The starting design was an 82-residue helical minibinder set against a rubrerythrin diiron-binding domain-containing protein from Chloroflexota. All structures and binding outcomes here were computed, not measured.

Target sequence: MSSDLERASAILDKAIETEQEGLKVYEEATAKVKDPEAKEIFEILARAERGHIKMIEEVKAGDTAVYSKHEWKGNFKTEITQEIEKIGRLVLPEVANKAVDATALEAIDIGIKLEKVSIEFYTNAREQISEIGAGNLFGMLISAERTHLFFLEMKRDSMVYGT

Starting binder: MSLEELKKLIIEFIEELKKYADEEAIKLLKKYKEQIKEAKNAKQAIDAFLNTLRDIELSEEAKAEARAIMQKLILAERKEQQ

Predicted complex (target, then binder):
Amino acid sequence: MSSDLERASAILDKAIETEQEGLKVYEEATAKVKDPEAKEIFEILARAERGHIKMIEEVKAGDTAVYSKHEWKGNFKTEITQEIEKIGRLVLPEVANKAVDATALEAIDIGIKLEKVSIEFYTNAREQISEIGAGNLFGMLISAERTHLFFLEMKRDSMVYGT
Amino acid sequence: MSLEELKKLIIEFIEELKKYADEEAIKLLKKYKEQIKEAKNAKQAIDAFLNTLRDIELSEEAKAEARAIMQKLILAERKEQQ
């Protein structure tokens, strides 16, 4: 049990680094972006990345009992669902606007790339790790990052094609 | 587009996903289809559709269709709140 977590320690450290890179991107985007709906999306994504870091740190410290189930349950699922619902309501502007915020579009493209890298990393990490709690956490993170990617791509489409 | 038309689009989307899904994914898709059928407003349909998007891996083609459906659901919800 503890030896599995020791073998996973480097993977968990890398997971934290991955989330910290995303957090930095979303925090910088929040400060730079003019489009208020995009700015709020980046604020929500930054908050989600902070939550992910905390969860990974808990697993690294051996607090895996919460994640021992193989299903989406509890406070983690509720918090991610609530944040995703709010993002979903921000991806389409309330008023049609033909001007594209190039800074927001650039930040969205970087975010899309980072989310894809995170999904690939967590997919591979889950295959390498035998500890059930950490494996379930990575499954939950994959699901969260898939949804982040979906809405970033949806926001990008809205900005570029005006739908 | 009416809520009932949107629910039909979502159900058709779910049925297409089931053709390629493993047993666990089929179980989830059946559950989420029932949630769509029971949805009485756009918010409830969005919540159920989000469960599908979160829990089911989508091909690139399916993601494009899901984005189009989600756009319509969001617009429908805005109209309901007016």
């Amino acid at each position: 049990m503890s030896s599995d977590l020791e073998r996973a320690s480097a993977i968990l450290d890398k997971a934290i680094e991955t989330e910290q890179e995303g957090l930095k991107v979303y925090e910088e985007a929040t400060a730079k972006v003019k489009d208020p709906e995009a700015k709020e999306i980046f604020e929500i994504l930054a908050r989600a990345e902070r939550g992910h870091i905390k969860m990974i740190e808990e697993v690294k410290a051996g607090d895996t009992a919460v994640y021992s189930k193989h299903e989406w349950k509890g406070n983690f699922k509720t918090e991610i669902t609530q944040e995703i619902e709010k993002i979903g309501r921000l991806v389409l502007p309330e008023v049609a606007n033909k001007a594209v915020d190039a800074t927001a579009l650039e930040a969205i493209d970087i975010g899309i790339k980072l989310e894809k890298v995170s999904i690939e990393f967590y997919t591979n990490a889950r295959e390498q790790i035998s500890e059930i709690g950490a494996g379930n956490l990575f499954g939950m993170l994959i699901s969260a990052e898939r949804t982040h990617l979906f809405f970033l791509e949806m926001k990008r489409d809205s900005m570029v094609y005006g739908t | 587009m009416s809520l009932e038309e949107l629910k039909k689009l979502i159900i058709e989307f779910i049925e297409e996903l089931k053709k390629y899904a493993d047993e666990e994914a089929i179980k989830l898709l059946k559950k989420y289809k029932e949630q769509i059928k029971e949805a009485k407003n756009a918010k409830q349909a969005i919540d159920a559709f989000l469960n599908t998007l979160r829990d089911i891996e989508l091909s690139e083609e399916a993601k494009a269709e899901a984005r189009a459906i989600m756009q319509k659901l969001i617009l429908a919800e805005r109209k309901e709140q007016q």

The binder's third and fourth helices lay across a hydrophobic patch formed by the target's Leu92, Phe150, Phe151 and Met154, with salt bridges around its edge. Each variant was compared with the parent sequence, meaning the best design up to that point.

## Variant 1: R54L + L75V

The binder's Arg54 touched the target's Trp72 and hydrogen-bonded to Thr81 and Ser143, while Leu75 rested on target Leu92. Against the parent sequence, predicted binding was equivalent, and the parent stayed. The binder docked differently, with Leu54 against target Arg89 and Phe151 and Val75 grazing Gly162, so new packing may have offset the lost hydrogen bonds.

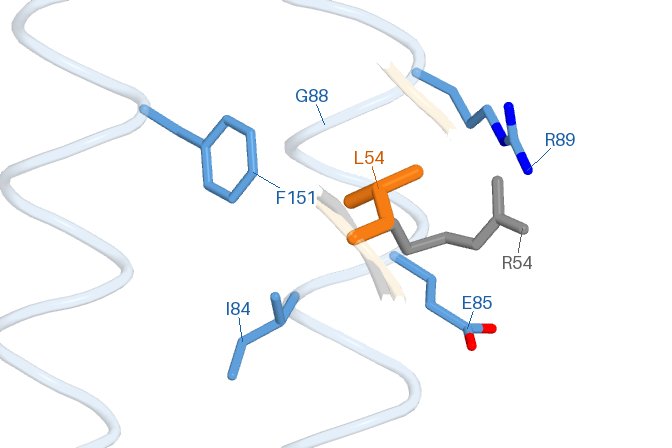
R54L (old side chain gray, new orange), overlaid in the new pose near target Arg89 and Phe151 (blue). Only one of the repeated predictions is pictured each time, with dashes for its possible hydrogen bonds; the text counts only contacts that most of the models share.

## Variant 2: E57P + E77N

The binder's loop residue Glu57 formed a salt bridge with target Arg146, as Glu77 did with target Arg89. This variant was predicted to bind far worse, and no reliable placement emerged. Both charge pairs were removed, and proline may also have strained the loop.

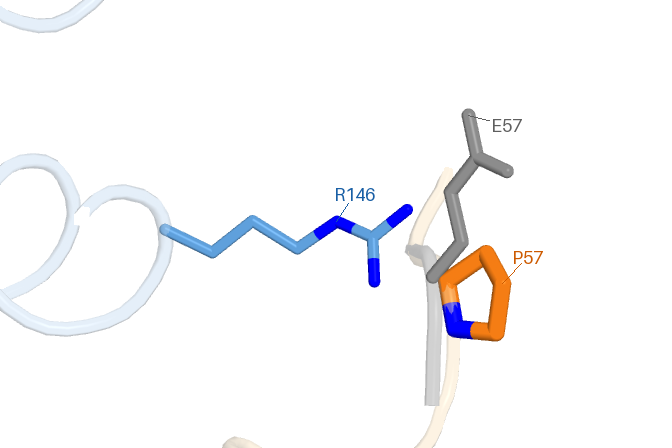
E57P, overlaid on the parent pose beside target Arg146.

## Variant 3: Q71E + L75W

Gln71 and Leu75, on the binder's fourth helix, both leaned on target Leu92. My read was a large loss in predicted affinity. The binder found no convincing position; a charge and a bulky ring may have been too much around one leucine.

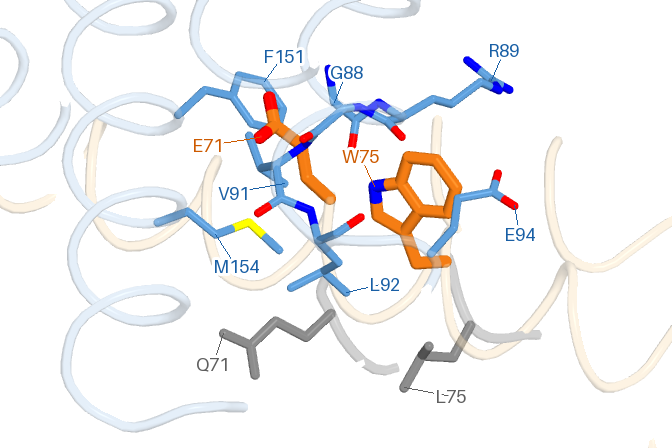
Q71E + L75W, overlaid on the parent pose around target Leu92.

## Variant 4: R67Y + M70L

The binder's Arg67 lay over target Phe150 and Met154 and formed salt bridges with Glu153 and Asp157; Met70 nestled against the target's Phe150, Phe151 and Met154. Introducing these substitutions sharply decreased predicted affinity and left the docking uncertain. Tyrosine cannot supply the charge, and branched leucine may fit less well than flexible methionine.

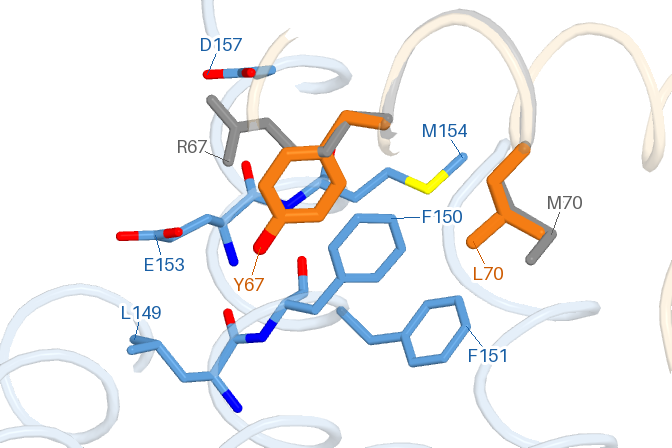
R67Y + M70L, overlaid on the parent pose near target Phe150, Met154 and Asp157.

## Variant 5: R54K + E57K

The binder's Arg54 hydrogen-bonded to target Thr81 and Ser143, and Glu57 paired with target Arg146. Against the parent sequence, modelled binding was far weaker, with no dependable pose. Placing lysines near a target arginine plausibly turned attraction into repulsion.

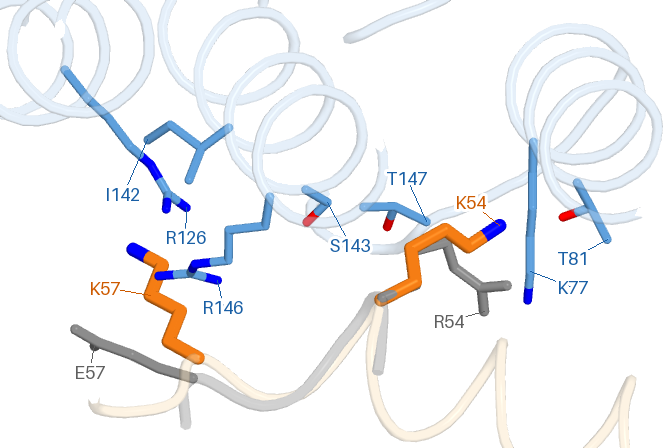
R54K + E57K, overlaid on the parent pose near target Thr81, Ser143 and Arg146.

## Variant 6: Q71R + I74L

The binder's Gln71 touched target Leu92, and Ile74 sat against target Gly88 and Leu92. This variant was predicted to bind better and became the parent sequence. Both positions kept their contacts, while Arg71 added hydrogen bonds to target Thr163 and Leu74 reached target Met154. Either addition could have helped, as could a new salt bridge from binder Lys43 to target Glu85.

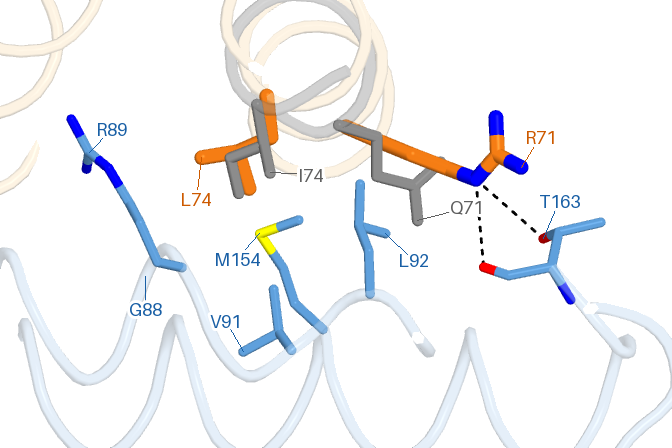
Q71R + I74L with target Gly88, Leu92, Met154 and Thr163.

## Variant 7: E57Q + L75K

The binder's Glu57 now only brushed target Arg146, while Leu75 still rested on target Leu92. I read this as a loss in predicted affinity. In a different pose, Gln57 made no lasting contact and Lys75 met target Tyr161. Lysine may have been a poor neighbor for Leu92.

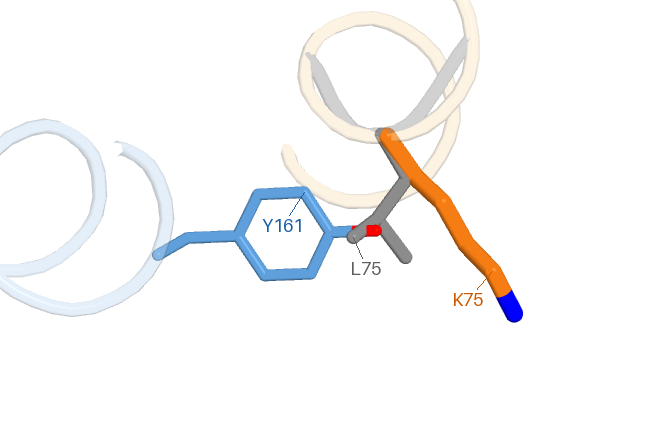
L75K, overlaid in the new pose beside target Tyr161.

## Variant 8: E57R + M70Q

The binder's Glu57 lay near target Arg146, and Met70 occupied the middle of the hydrophobic patch. Introducing this pair greatly decreased computed affinity, and no trustworthy complex formed. A polar amide among nonpolar side chains is usually costly, although Arg57 may also have repelled Arg146.

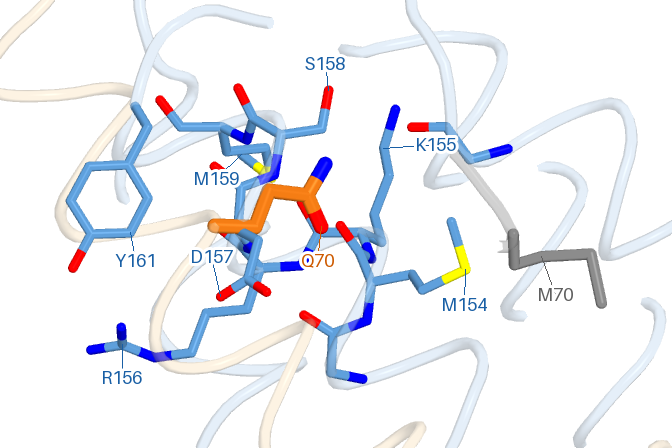
M70Q, overlaid on the parent pose with target Met154 and its neighbors.

## Variant 9: L74M + E77K

The binder's Leu74 fitted against target Gly88, Leu92 and Met154, and Glu77 paired with target Arg89. Against the parent sequence, predicted binding was much weaker. The binder relocated, putting Met74 on target Ser158 and Lys77 on target Pro93. Reversing the charge opposite Arg89 may have helped dislodge it.

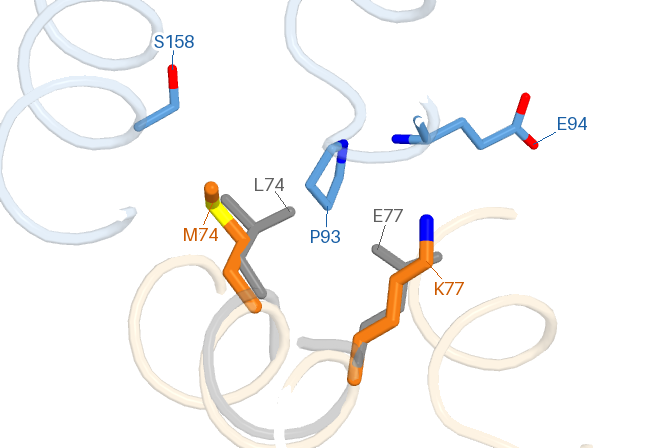
L74M + E77K, overlaid in the new pose near target Pro93 and Ser158.

## Variant 10: I46L + L74F

Ile46, on the binder's third helix, had no stable target partner, whereas Leu74 lay against target Gly88, Leu92 and Met154. This variant was expected to bind worse. Leu46 remained unengaged, Phe74 only skimmed Leu92, and the binder slid enough to separate its Met70 from target Phe150. The ring was perhaps too large for the space.

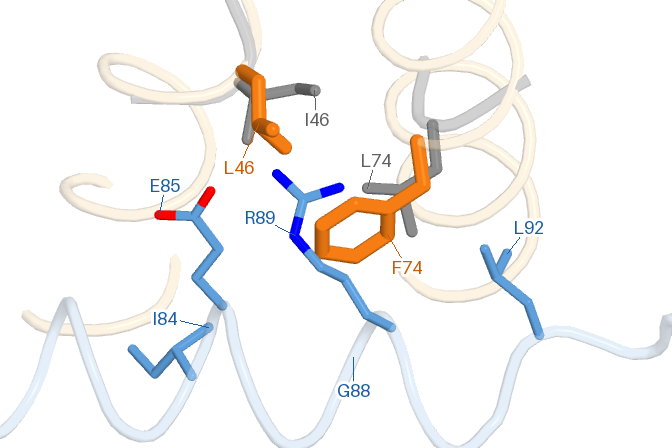
I46L + L74F, overlaid in the new pose near target Ile84, Gly88 and Leu92.

## Variant 11: A66E + R67A

The binder's Ala66 sat against target Phe150, beside Arg67 and its salt bridges to target Glu153 and Asp157. My read was a steep drop in predicted affinity, with no credible docking. The likely trouble was losing arginine's packing and charge while adding an acid near an acidic edge.

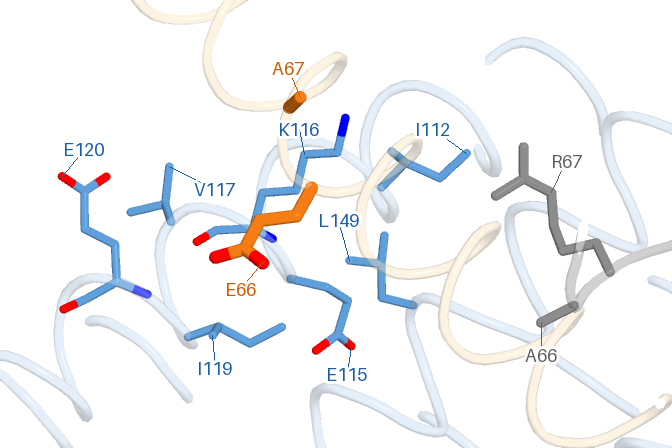
A66E + R67A, overlaid on the parent pose with target Lys116, Glu120 and Leu149.

## Variant 12: R67Y + L74K

The binder's Arg67 reached target Glu153 and Asp157, and Leu74 covered target Gly88, Leu92 and Met154. Introducing these substitutions severely decreased modelled affinity and left the position unresolved. The pair removed a charge from an acidic site and put one into a nonpolar site; either could have been responsible.

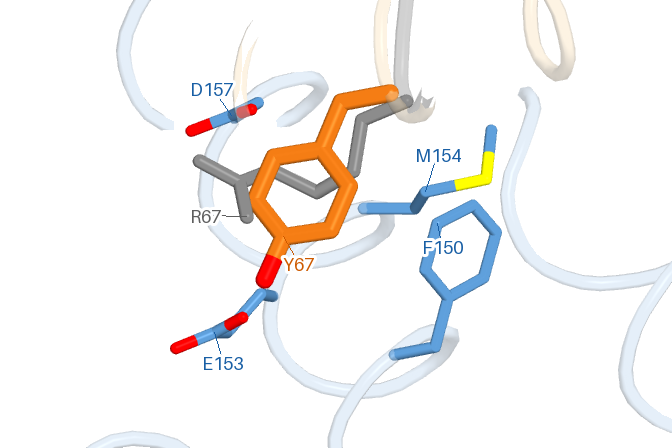
R67Y, overlaid on the parent pose near target Phe150, Glu153 and Asp157.

## Variant 13: R54E + R71G

The binder's Arg54 touched target Ser143 and hydrogen-bonded through its backbone to Arg146; Arg71 engaged target Leu92 and Thr163. Against the parent sequence, predicted binding was weaker. Glu54 kept the backbone bond, but Gly71 lost the bonds to Thr163 and scarcely reached Leu92. Glycine may also have loosened the helix.

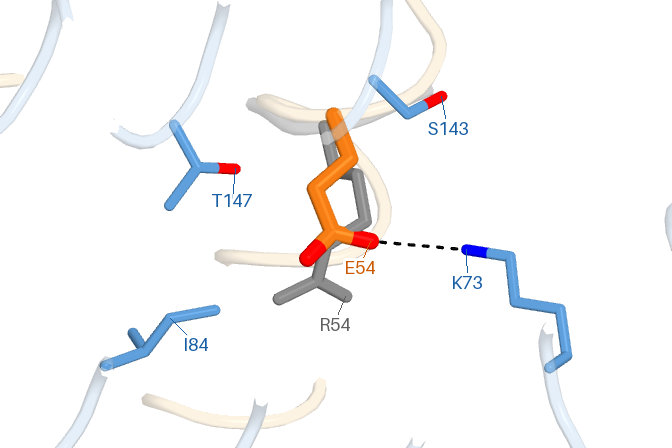
R54E with target Lys73, Ser143 and Thr147.

## Variant 14: E34D + K63R

Glu34, on the binder's second helix, had no regular target contact, and Lys63 grazed target Leu149 and Phe150. This variant was predicted to bind far better and became the parent sequence. Asp34 stayed uninvolved, but Arg63 lay along target Leu149 and formed a salt bridge with Glu153. It also approached the target's positive Lys116, which binder Glu60 now paired with. This network probably explained the gain, although K63R was never tested alone.

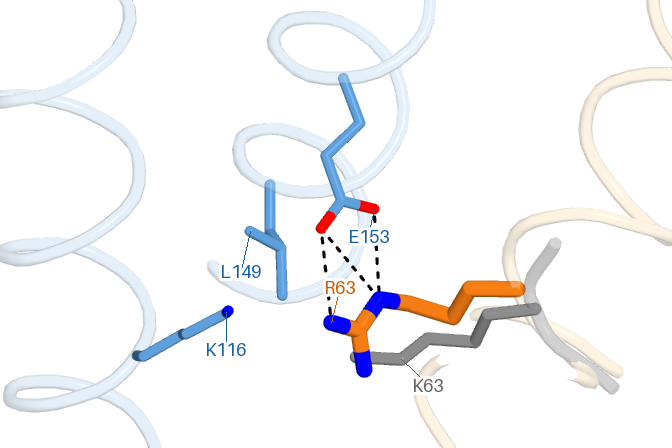
K63R with target Lys116, Leu149 and Glu153.

## Variant 15: L75Y + E77Q

The binder's Leu75 touched target Leu92, and Glu77 now sat near the like-charged target Glu85. I read no real difference in predicted affinity, so the parent stayed. Tyr75 preserved the Leu92 contact and Gln77 had no consistent partner, suggesting some tolerance at this edge.

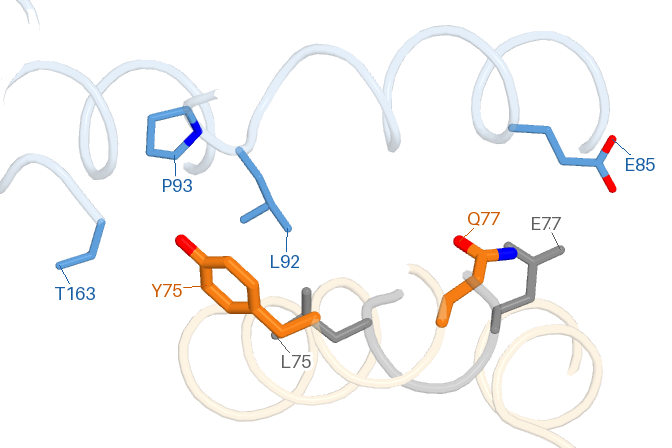
L75Y + E77Q with target Glu85 and Leu92.

## Variant 16: R67K + L74Y

The binder's Arg67 paired with target Glu153 and Asp157, while Leu74 touched target Gly88 and Met154. Introducing these substitutions markedly decreased predicted affinity. Lys67 kept its packing and the Asp157 bridge but lost the Glu153 bridge, and Tyr74 spread over target Gly88, Arg89, Leu92 and Phe151. Binder Glu60 also parted from target Lys116, so the extra packing apparently could not offset a weakened charge network.

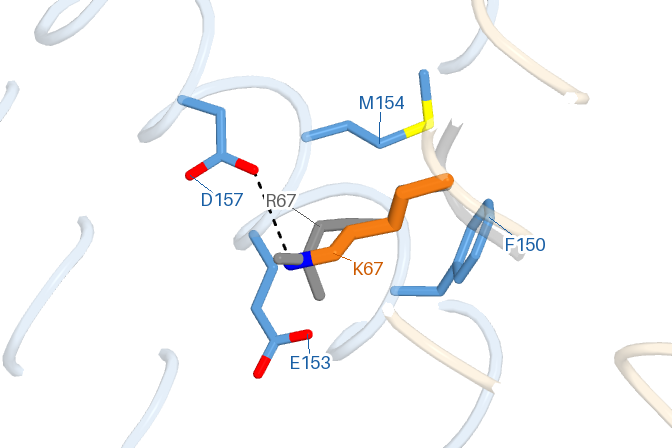
R67K with target Phe150, Glu153, Met154 and Asp157.

## Variant 17: L53Q + R78W

The binder's Leu53 rested on target Phe150, and Arg78 made glancing contacts around target Leu92 and Glu94. Against the parent sequence, computed binding was weaker. Gln53 still touched Phe150, though presumably as a poorer partner for the ring. Trp78 found no lasting contact, and binder Arg71 came off Leu92.

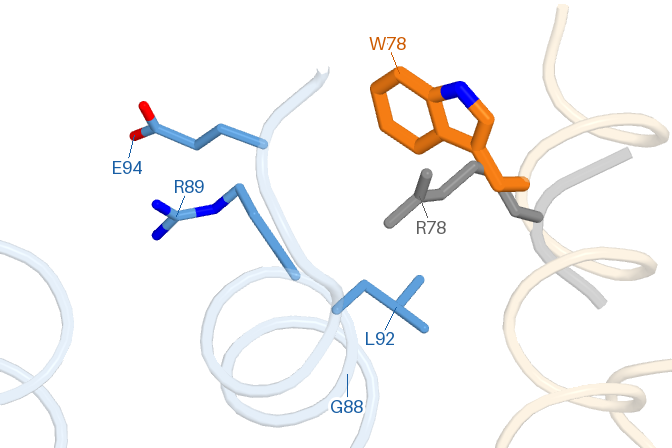
R78W with target Arg89, Leu92 and Glu94.

## Variant 18: L28D + R54Q

Leu28, on the binder's second helix, had no persistent target contact; Arg54 lay against target Ser143 with its backbone bonded to Arg146. This variant was predicted to bind better and became the parent sequence. Asp28 formed a salt bridge with target Lys73, and Gln54 hydrogen-bonded to the backbone of target Phe76. Binder Asn51 and Asp55 also met target Gly74, so engaging this loop was the likely benefit.

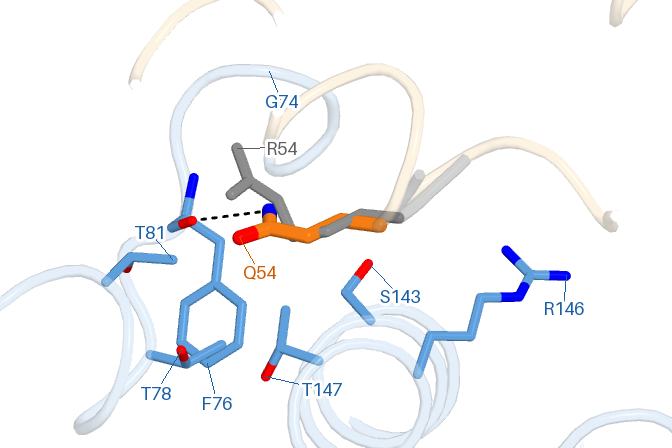
R54Q with target Gly74, Phe76, Ser143 and Arg146.

## The resulting design

Variant 18 was the best overall, carrying L28D + E34D + R54Q + K63R + Q71R + I74L. Its interface was modelled with confidence, and its predicted binding was far stronger than the starting design's.

Final binder: MSLEELKKLIIEFIEELKKYADEEAIKDLKKYKDQIKEAKNAKQAIDAFLNTLQDIELSEEARAEARAIMRKLLLAERKEQQ

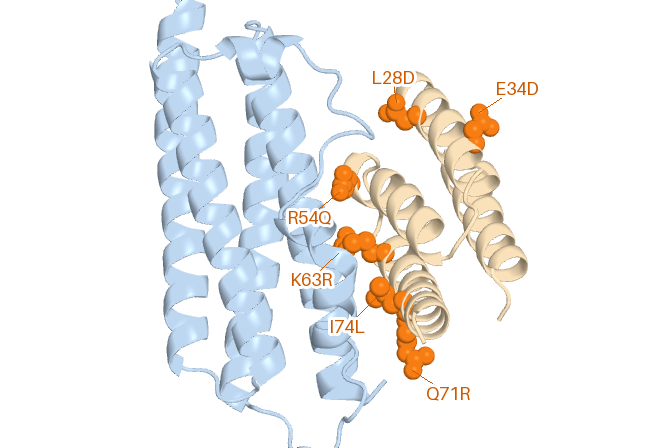
The final complex, with the target pale blue, the binder pale orange and substituted side chains as orange spheres.

Because substitutions came in pairs, single-position preferences remained inferences. The predictions favored a nonpolar center, with binder Leu50, Leu53, Ala66 and Met70 covering target Phe150 and Phe151, and leucine at 74 against target Gly88, Leu92 and Met154. At the rim, they favored arginines at binder positions 63 and 67 for target Glu153 and Asp157, Glu60 for target Lys116, and Arg71 over target Leu92. Toward the target loop from Lys73 to Phe76, they favored an acid at binder position 28 and a neutral hydrogen-bonding side chain at 54.

They disfavored variants that replaced binder Arg67 or Met70, put aromatic or charged side chains at 74, made 53 polar, or placed proline or a positive charge at 57, near target Arg146.